Biochemist: The target is a bacterial Uma2 family endonuclease.

Target sequence: MATQRRIVKFTYEDYKHTPEDKRYELLDGDLIMVPAPRTAHQRSSRKIEIPLATFVEQNDLGEVFDAPYDVVLSETDVVQPDILFVSKERSYIVTEDNIRGAPDMVIEILSPSTAQRDRTLKRTLYALHGVPEYWQADTDAKNVTVLTLVNGEYKVAGIYGEGQTLTSPLLPGFTLEIDKIF

Starting minibinder: DVKERLEAVVEEIDGNDAIHAQLAEDGGEYLVALRSENNYGFKFVDLDALDDAEFDEALAEIRAIAREILQ

In silico complex, binder last:
């Protein structure tokens, strides 16, 4: 059974006109409403971002950004990752208004209500656009999965839970104790 | 069921090859998004906030947007 491809898709130009009182993403030409973050999401985000940004800045490696902030991966793919890192050598993707291209690292903090679709669709999307390292921080499971891109597919570099210390293949020397995040 | 009626209207509109129509959902809140080659339209619908008459008006407005963007 074949699904007919749509010849009319929403684009970044359309995305810019979505209502301002809600947040949206554009995934393969489809608009997705982004739920308001809950307390666990907010806490986890800060506990990840602050150590990451500190390490990146102290070592002059690039820039860390957080949502809300548009990352335009293509005309039909616009995302707002919870946390992202752009290396100095790729700084040309950082424009006055947004990111135009694939960040070096993307971190998504998963919620129970969005987790299943986000784990599969977002994983495929980031691999398609060549994001080298992708983290999935699960506030319910209290773990972080670090994925690294190998030959167009994500491979698990590590799954870090209670009592463990996360490392990043992209950022040698960076460490993050999981117990401090959740 | 008002959610089923909203979904049915959007599916009906999306059945026209000249339009892409979809719902974006968060809880009881929906964005109805419509796109043709020439134009686009959005209608926000909060199913928990609308009474029956307001819901019927929202469906009519969605259909009107679909007709407008085909022009």
């Amino acid at each position: 059974m074949a699904t007919q491809r749509r010849i009319v898709k929403f684009t970044y130009e359309d995305y810019k006109h979505t209502p301002e009182d809600k947040r949206y993403e554009l995934l393969d030409g489809d608009l997705i409403m982004v739920p308001a973050p809950r307390t666990a999401h907010q806490r986890s985000s800060r506990k990840i971002e602050i150590p990451l940004a500190t390490f990146v800045e102290q070592n002059d490696l690039g820039e860390v950004f957080d949502a809300p902030y548009d990352v335009v991966l293509s005309e039909t793919d616009v995302v707002q990752p919870d946390i992202l890192f752009v290396s100095k050598e790729r700084s040309y993707i950082v424009t006055e208004d947004n990111i135009r291209g694939a960040p070096d690292m993307v971190i998504e903090i998963l919620s129970p209500s969005t987790a299943q679709r986000d784990r599969t669709l977002k994983r495929t999307l980031y691999a398609l656009h060549g994001v080298p390292e992708y983290w999935q921080a699960d506030t319910d499971a209290k773990n972080v999965t670090v994925l690294t891109l190998v030959n167009g597919e994500y491979k698990v570099a590590g799954i870090y839970g209670e009592g463990q210390t996360l490392t990043s293949p992209l950022l040698p020397g960076f460490t993050l104790e999981i117990d401090k995040i959740f | 069921d008002v959610k089923e009626r909203l979904e049915a209207v959007v599916e009906e509109i999306d059945g026209n090859d000249a339009i892409h129509a979809q719902l974006a959902e968060d809880g009881g809140e929906y964005l109805v998004a419509l796109r043709s080659e020439n134009n686009y339209g959005f209608k926000f619908v909060d199913l928990d906030a609308l009474d029956d008459a307001e819901f019927d008006e929202a469906l009519a407005e969605i259909r009107a947007i679909a007709r407008e963007i085909l022009q």

Structural biologist: All structures and binding effects here are model predictions, not experimental findings.

Biochemist: The first candidate makes the binder swaps Glu29Ile, Leu34Ala and Glu37Asn. What happens?

Structural biologist: On strand 2, Glu29 forms a salt bridge with target Lys22 and Leu34 grazes target Phe10, while loop residue Glu37 brushes target Val8. The candidate scores far below the start and has no reliable bound pose. Losing the charge pair may contribute, but no swap is isolated.

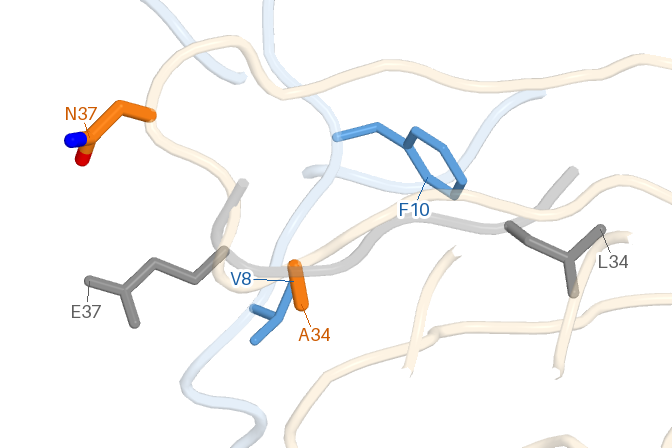
Glu37Asn and Leu34Ala overlaid on the starting pose near target Val8 and Phe10, with old side chains gray, new ones orange and target residues blue. Each close-up shows one of several predicted models, with close polar atoms joined by dashes; the text follows the consensus of the predictions, so the two can differ.

Biochemist: What about Ala33Tyr?

Structural biologist: Ala33, on strand 2, rests against target Phe10. Tyrosine scores far below alanine, and the binder's placement becomes uncertain. There is probably no room for a ring.

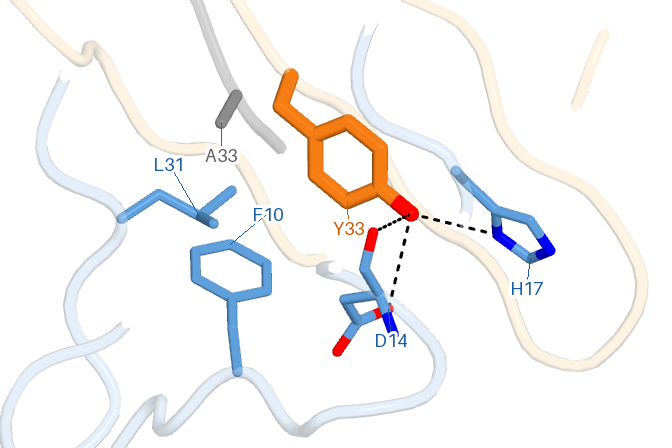
Ala33Tyr among target Phe10, Asp14, His17 and Leu31.

Biochemist: And Ala24Met?

Structural biologist: Ala24, on strand 1, contacts target Ile32. This scores below the start. Methionine reaches target Tyr24, Leu31 and Met33, and binder Asp26 trades target Pro35 for a salt bridge with target Lys22, which loses contact with binder Phe44. The longer side chain may unsettle its neighbours.

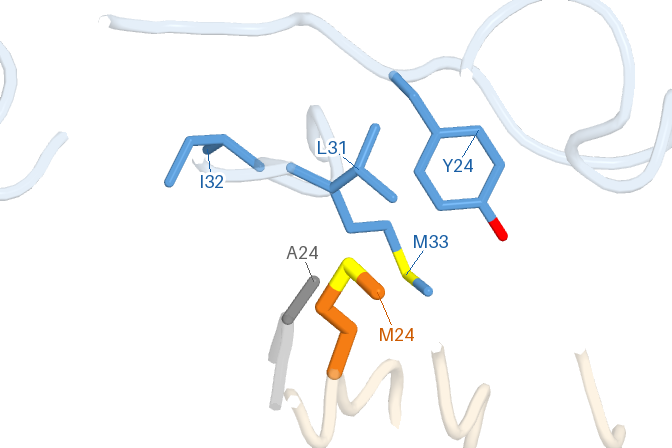
Ala24Met beside target Tyr24, Leu31, Ile32 and Met33.

Biochemist: How does Ala33Pro fare?

Structural biologist: Replacing the alanine against target Phe10 this way scores far below the start, with no dependable pose. Proline lacks a backbone NH and restricts backbone angles, so it probably distorts the strand.

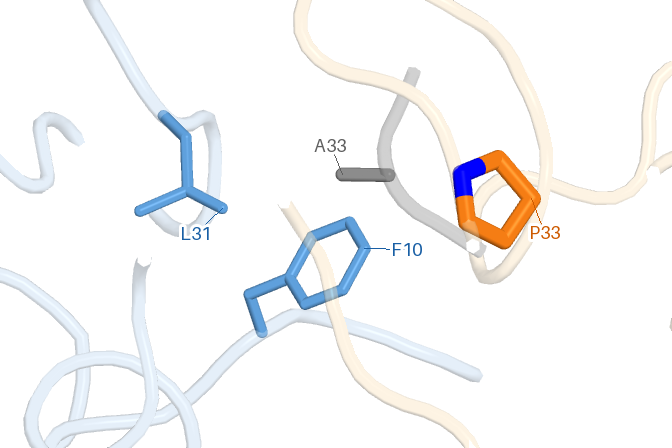
Ala33Pro overlaid on the starting pose near target Phe10 and Leu31.

Biochemist: What of Glu29Gln, Leu31Val and Arg35Gln together?

Structural biologist: All sit on strand 2. Glu29 pairs with target Lys22, binder Leu31 meets target Pro19 and Tyr24, and Arg35 lies along target Val8 and Phe10 while pairing with target Asp14. The trio scores far below the start and cannot be placed reliably. Neutral glutamines cannot form either salt bridge, a plausible cause, though the shorter valine could also matter.

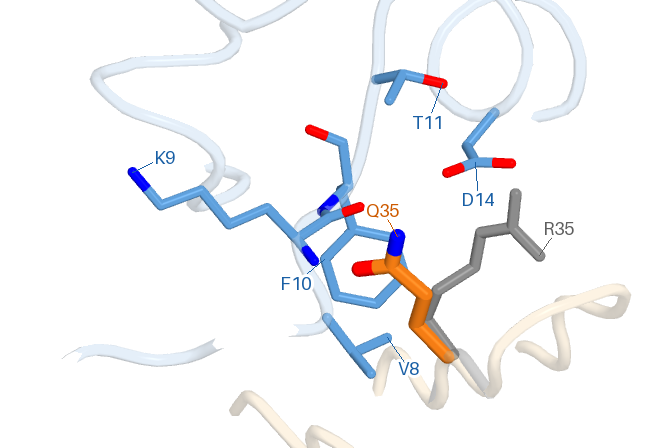
Arg35Gln overlaid on the starting pose near target Val8, Phe10 and Asp14.

Biochemist: And Leu31Ile, Arg35Phe and Phe44Gln?

Structural biologist: Binder Leu31 and Arg35 make the contacts just described, and Phe44, on strand 3, leans on target Lys22 and Met33. This too scores far below the start, without a convincing pose. Putting a ring where a charge pairs, and a polar group where a ring packs, may mismatch both sites.

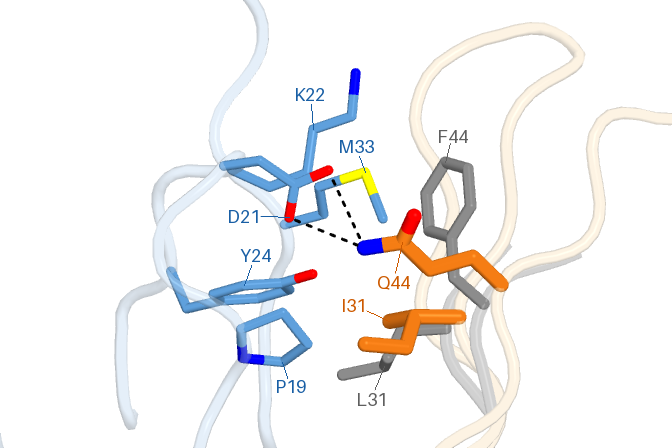
Leu31Ile and Phe44Gln near target Pro19, Lys22, Tyr24 and Met33.

Biochemist: What does Ala33Gly do?

Structural biologist: It removes the methyl touching target Phe10 and scores about level with the start, so alanine stays. Glycine only skims that ring, suggesting that staying small matters more here than the methyl's contact.

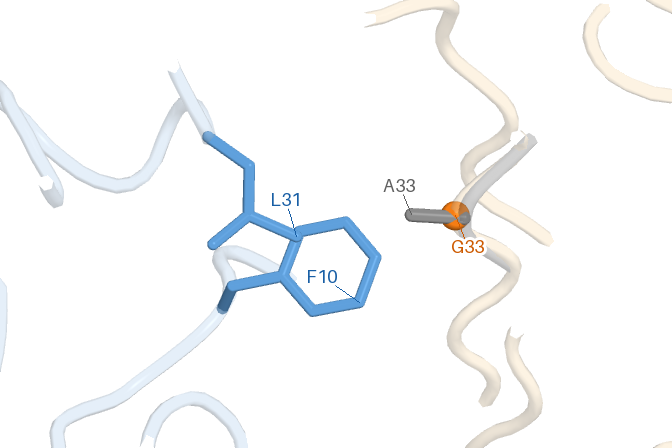
Ala33Gly beside target Phe10 and Leu31.

Biochemist: How about Tyr40Phe?

Structural biologist: Tyr40, on strand 3, lies against target His17. The candidate roughly ties with the start and is not kept. Phenylalanine retains that contact and adds target Asp14, so the hydroxyl seems dispensable.

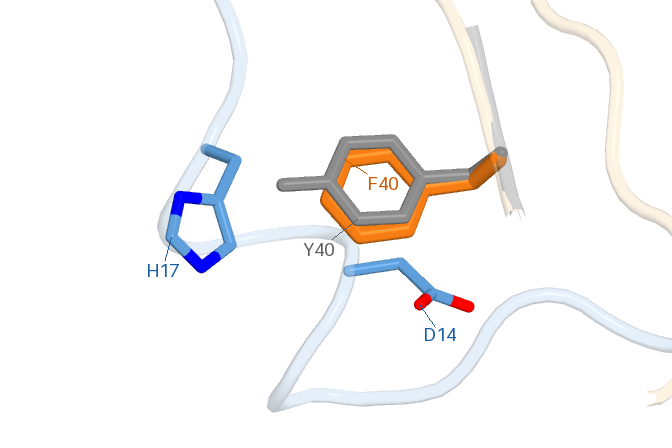
Tyr40Phe beside target Asp14 and His17.

Biochemist: And Arg35Lys?

Structural biologist: Arg35 covers target Val8 and Phe10 and forms the salt bridge to target Asp14. Lysine scores above it, making this candidate the current lead. It keeps the same partners and salt bridge, so those contacts don't explain the gain. Its slimmer charged tip may simply fit more easily.

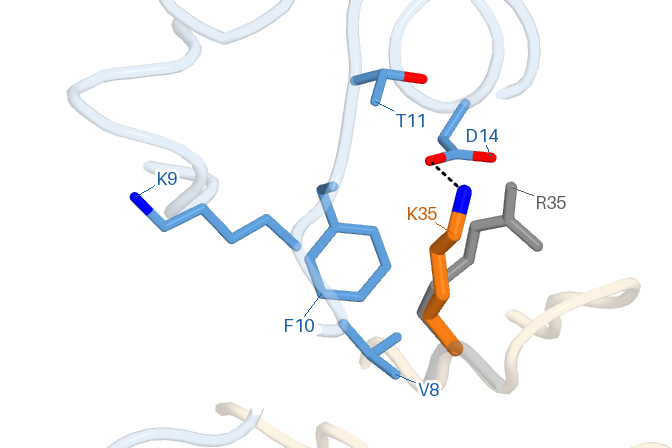
Arg35Lys near target Val8, Phe10 and Asp14.

Biochemist: On that lead, what do Asp14Tyr, Glu37Val and Phe44Tyr do?

Structural biologist: The binder's own Asp14, on helix 1, grazes target Arg5. Glu37 brushes target Val8, and Phe44 contacts target Lys22 and Met33. The result scores far below the current lead. Tyr44 keeps its partners, but Tyr14 and Val37 make no lasting contact. Despite some new contacts elsewhere, binder His20 loses its hydrogen bond to target Asp30, which may be part of the cost.

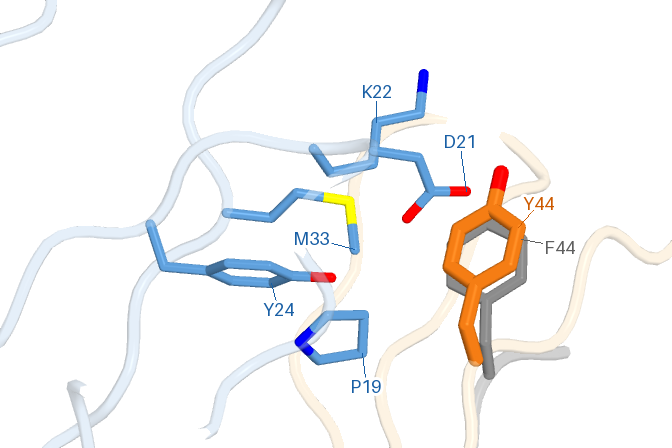
Phe44Tyr near target Lys22, Tyr24 and Met33.

Biochemist: What about Asp14Phe, Ala33Gly and Leu34Phe?

Structural biologist: Binder Asp14 skims target Arg5, while Ala33 and, lightly, Leu34 touch target Phe10. Together the swaps score far below the current lead. All three new residues make only glancing contact, and binder His20 again loses its hydrogen bond. Glycine alone is tolerated in the starting design, so I suspect the phenylalanines or the combination.

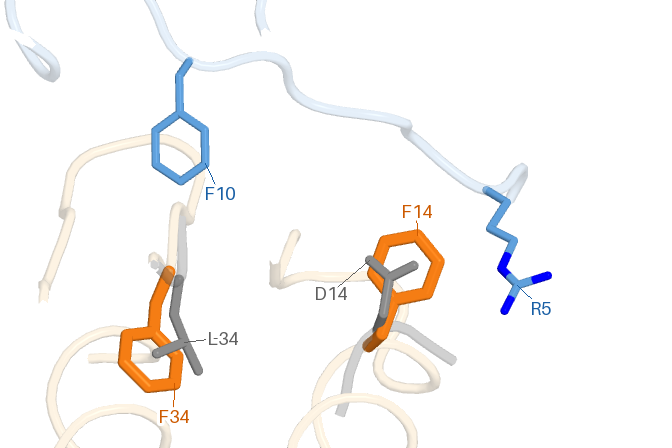
Asp14Phe and Leu34Phe near target Arg5 and Phe10.

Biochemist: And Asp26Trp, Lys35Thr and Ser36Val?

Structural biologist: Asp26, on strand 1, meets target Met33 and Pro35, Lys35 pairs with target Asp14, and loop residue Ser36 grazes target Val8. This candidate scores far below the current lead, its pose unresolved. Threonine cannot supply the salt bridge and tryptophan may crowd its site, but their effects can't be separated.

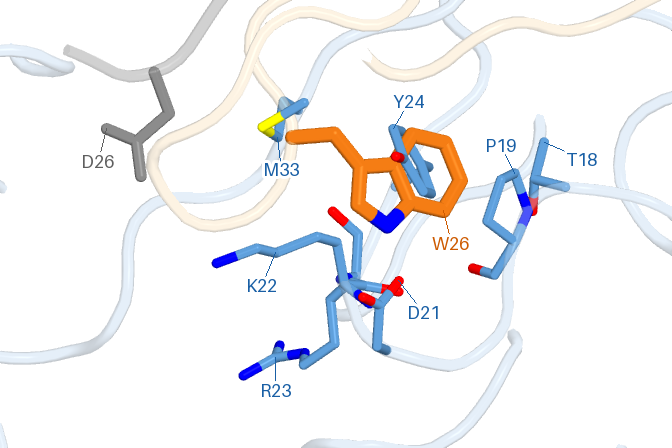
Asp26Trp overlaid on the lead's pose near target Lys22, Tyr24 and Met33.

Biochemist: How do Asp26Val, Glu29Met and Tyr40Lys fare?

Structural biologist: Asp26 touches target Met33 and Pro35, Glu29 pairs with target Lys22, and in this lead Tyr40 also hydrogen-bonds to target His17. The set scores far below the current lead, with no trustworthy pose. Removing two acids and adding a lysine may make this face less suited to the target's Lys22.

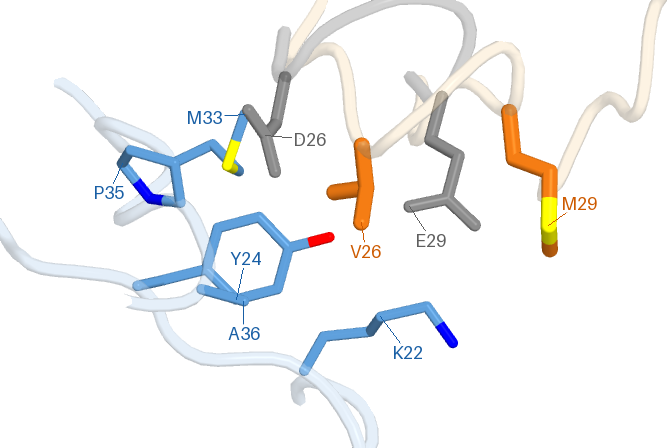
Asp26Val and Glu29Met near target Lys22, Met33 and Pro35.

Biochemist: What of Asp17Glu, His20Tyr and Tyr40Val?

Structural biologist: Loop residue Asp17 brushes target Arg6. His20, on strand 1, touches target Val8 and Phe10 and hydrogen-bonds to target Asp30, while Tyr40 engages target His17. The candidate scores above the current lead and replaces it, carrying Lys35 along.

Tyr20 keeps the hydrogen bond and spreads over target Ile7, Lys9 and Phe10. Val40 meets target Phe10 and His17, Glu17 grazes target Ile7, and Lys35 gains a hydrogen bond to the backbone of target Lys9. A closer fit around target Phe10 may explain the gain, though no single swap can take the credit.

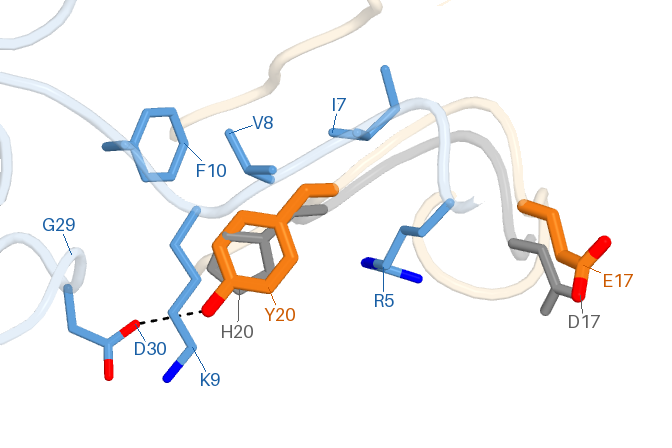
His20Tyr and Asp17Glu near target Ile7, Lys9, Phe10 and Asp30.

Biochemist: From there, what about Tyr20Arg, Ala33Gly and Leu34Gly?

Structural biologist: All three old residues touch target Phe10, Leu34 only faintly, and Tyr20 also bonds to target Asp30. The swaps score far below the current lead and leave the placement uncertain. Losing the aromatic ring could hurt, and adjacent glycines may loosen strand 2.

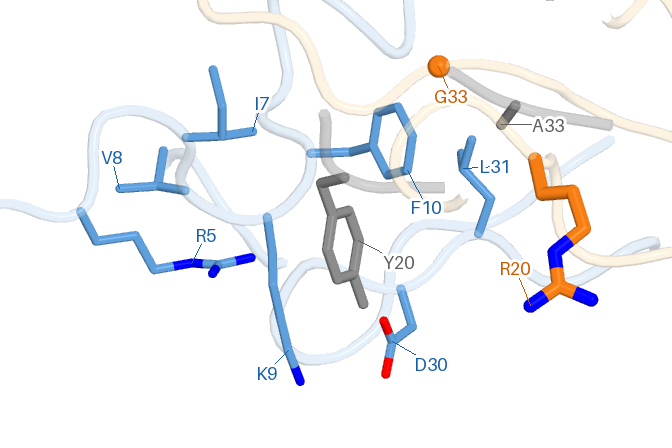
Tyr20Arg and Ala33Gly overlaid on the lead's pose near target Ile7, Phe10 and Asp30.

Biochemist: And Phe42Asp?

Structural biologist: Phe42, on strand 3, nestles among target His17, Thr18, Pro19 and Leu31. With aspartate, the design scores far below the current lead. Only a faint contact with target Pro19 remains, and binder Val40 loses target Phe10. A short, charged side chain probably cannot cover this largely nonpolar patch.

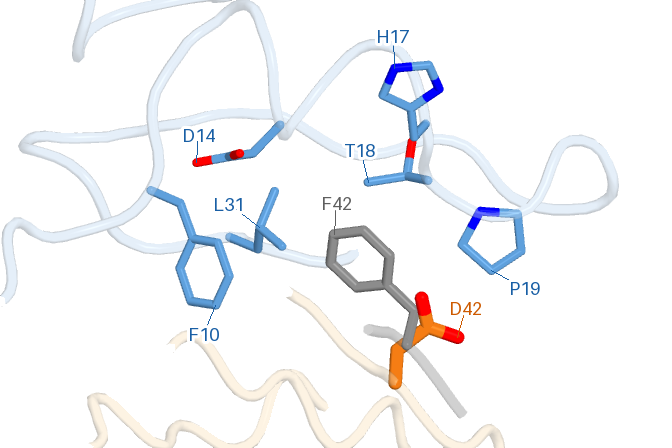
Phe42Asp among target His17, Thr18, Pro19 and Leu31.

Biochemist: What does Lys35Tyr do?

Structural biologist: Lys35 runs along target Ile7 and Phe10, bonds to the backbone of target Lys9 and pairs with target Asp14. Tyrosine scores far below it, and no reliable pose emerges. The site appears to need a flexible, positively charged side chain.

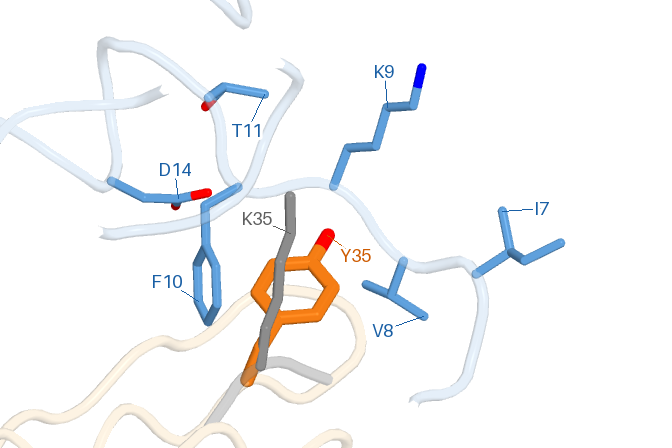
Lys35Tyr near target Ile7, Lys9, Phe10 and Asp14.

Biochemist: Which design is best overall?

Structural biologist: The one carrying Asp17Glu, His20Tyr, Arg35Lys and Tyr40Val. It scores far above the start, and its interface is predicted with confidence.

Final sequence: DVKERLEAVVEEIDGNEAIYAQLAEDGGEYLVALKSENNVGFKFVDLDALDDAEFDEALAEIRAIAREILQ

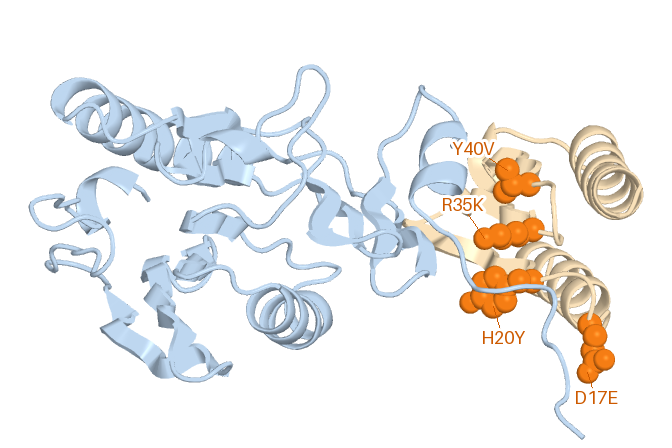
The final complex, with the target pale blue, the binder pale orange and side chains that differ from the start as orange spheres.

Biochemist: So what does this target want from a binder?

Structural biologist: The predictions favor a three-stranded face with a nonpolar centre and well-placed charges. Single swaps give the clearest guidance: lysine at binder position 35 to pair with target Asp14, phenylalanine at 42 against the patch around target Pro19, and a very small residue at 33 against target Phe10.

They also favor Tyr20, bonding to target Asp30, and Val40, beside target Phe10 and His17, though these arrive together with Glu17. The best design retains binder Gln22 bonded to the backbone of target Leu31, Asp26 against target Met33 and Pro35, and Glu29 paired with target Lys22. Nonpolar binder Leu31 and Phe44 complete the face. None of those five is tested alone.

The predictions argue against a large ring or proline at 33, methionine at 24, aspartate at 42, and combinations that remove the charge at 29 or 35.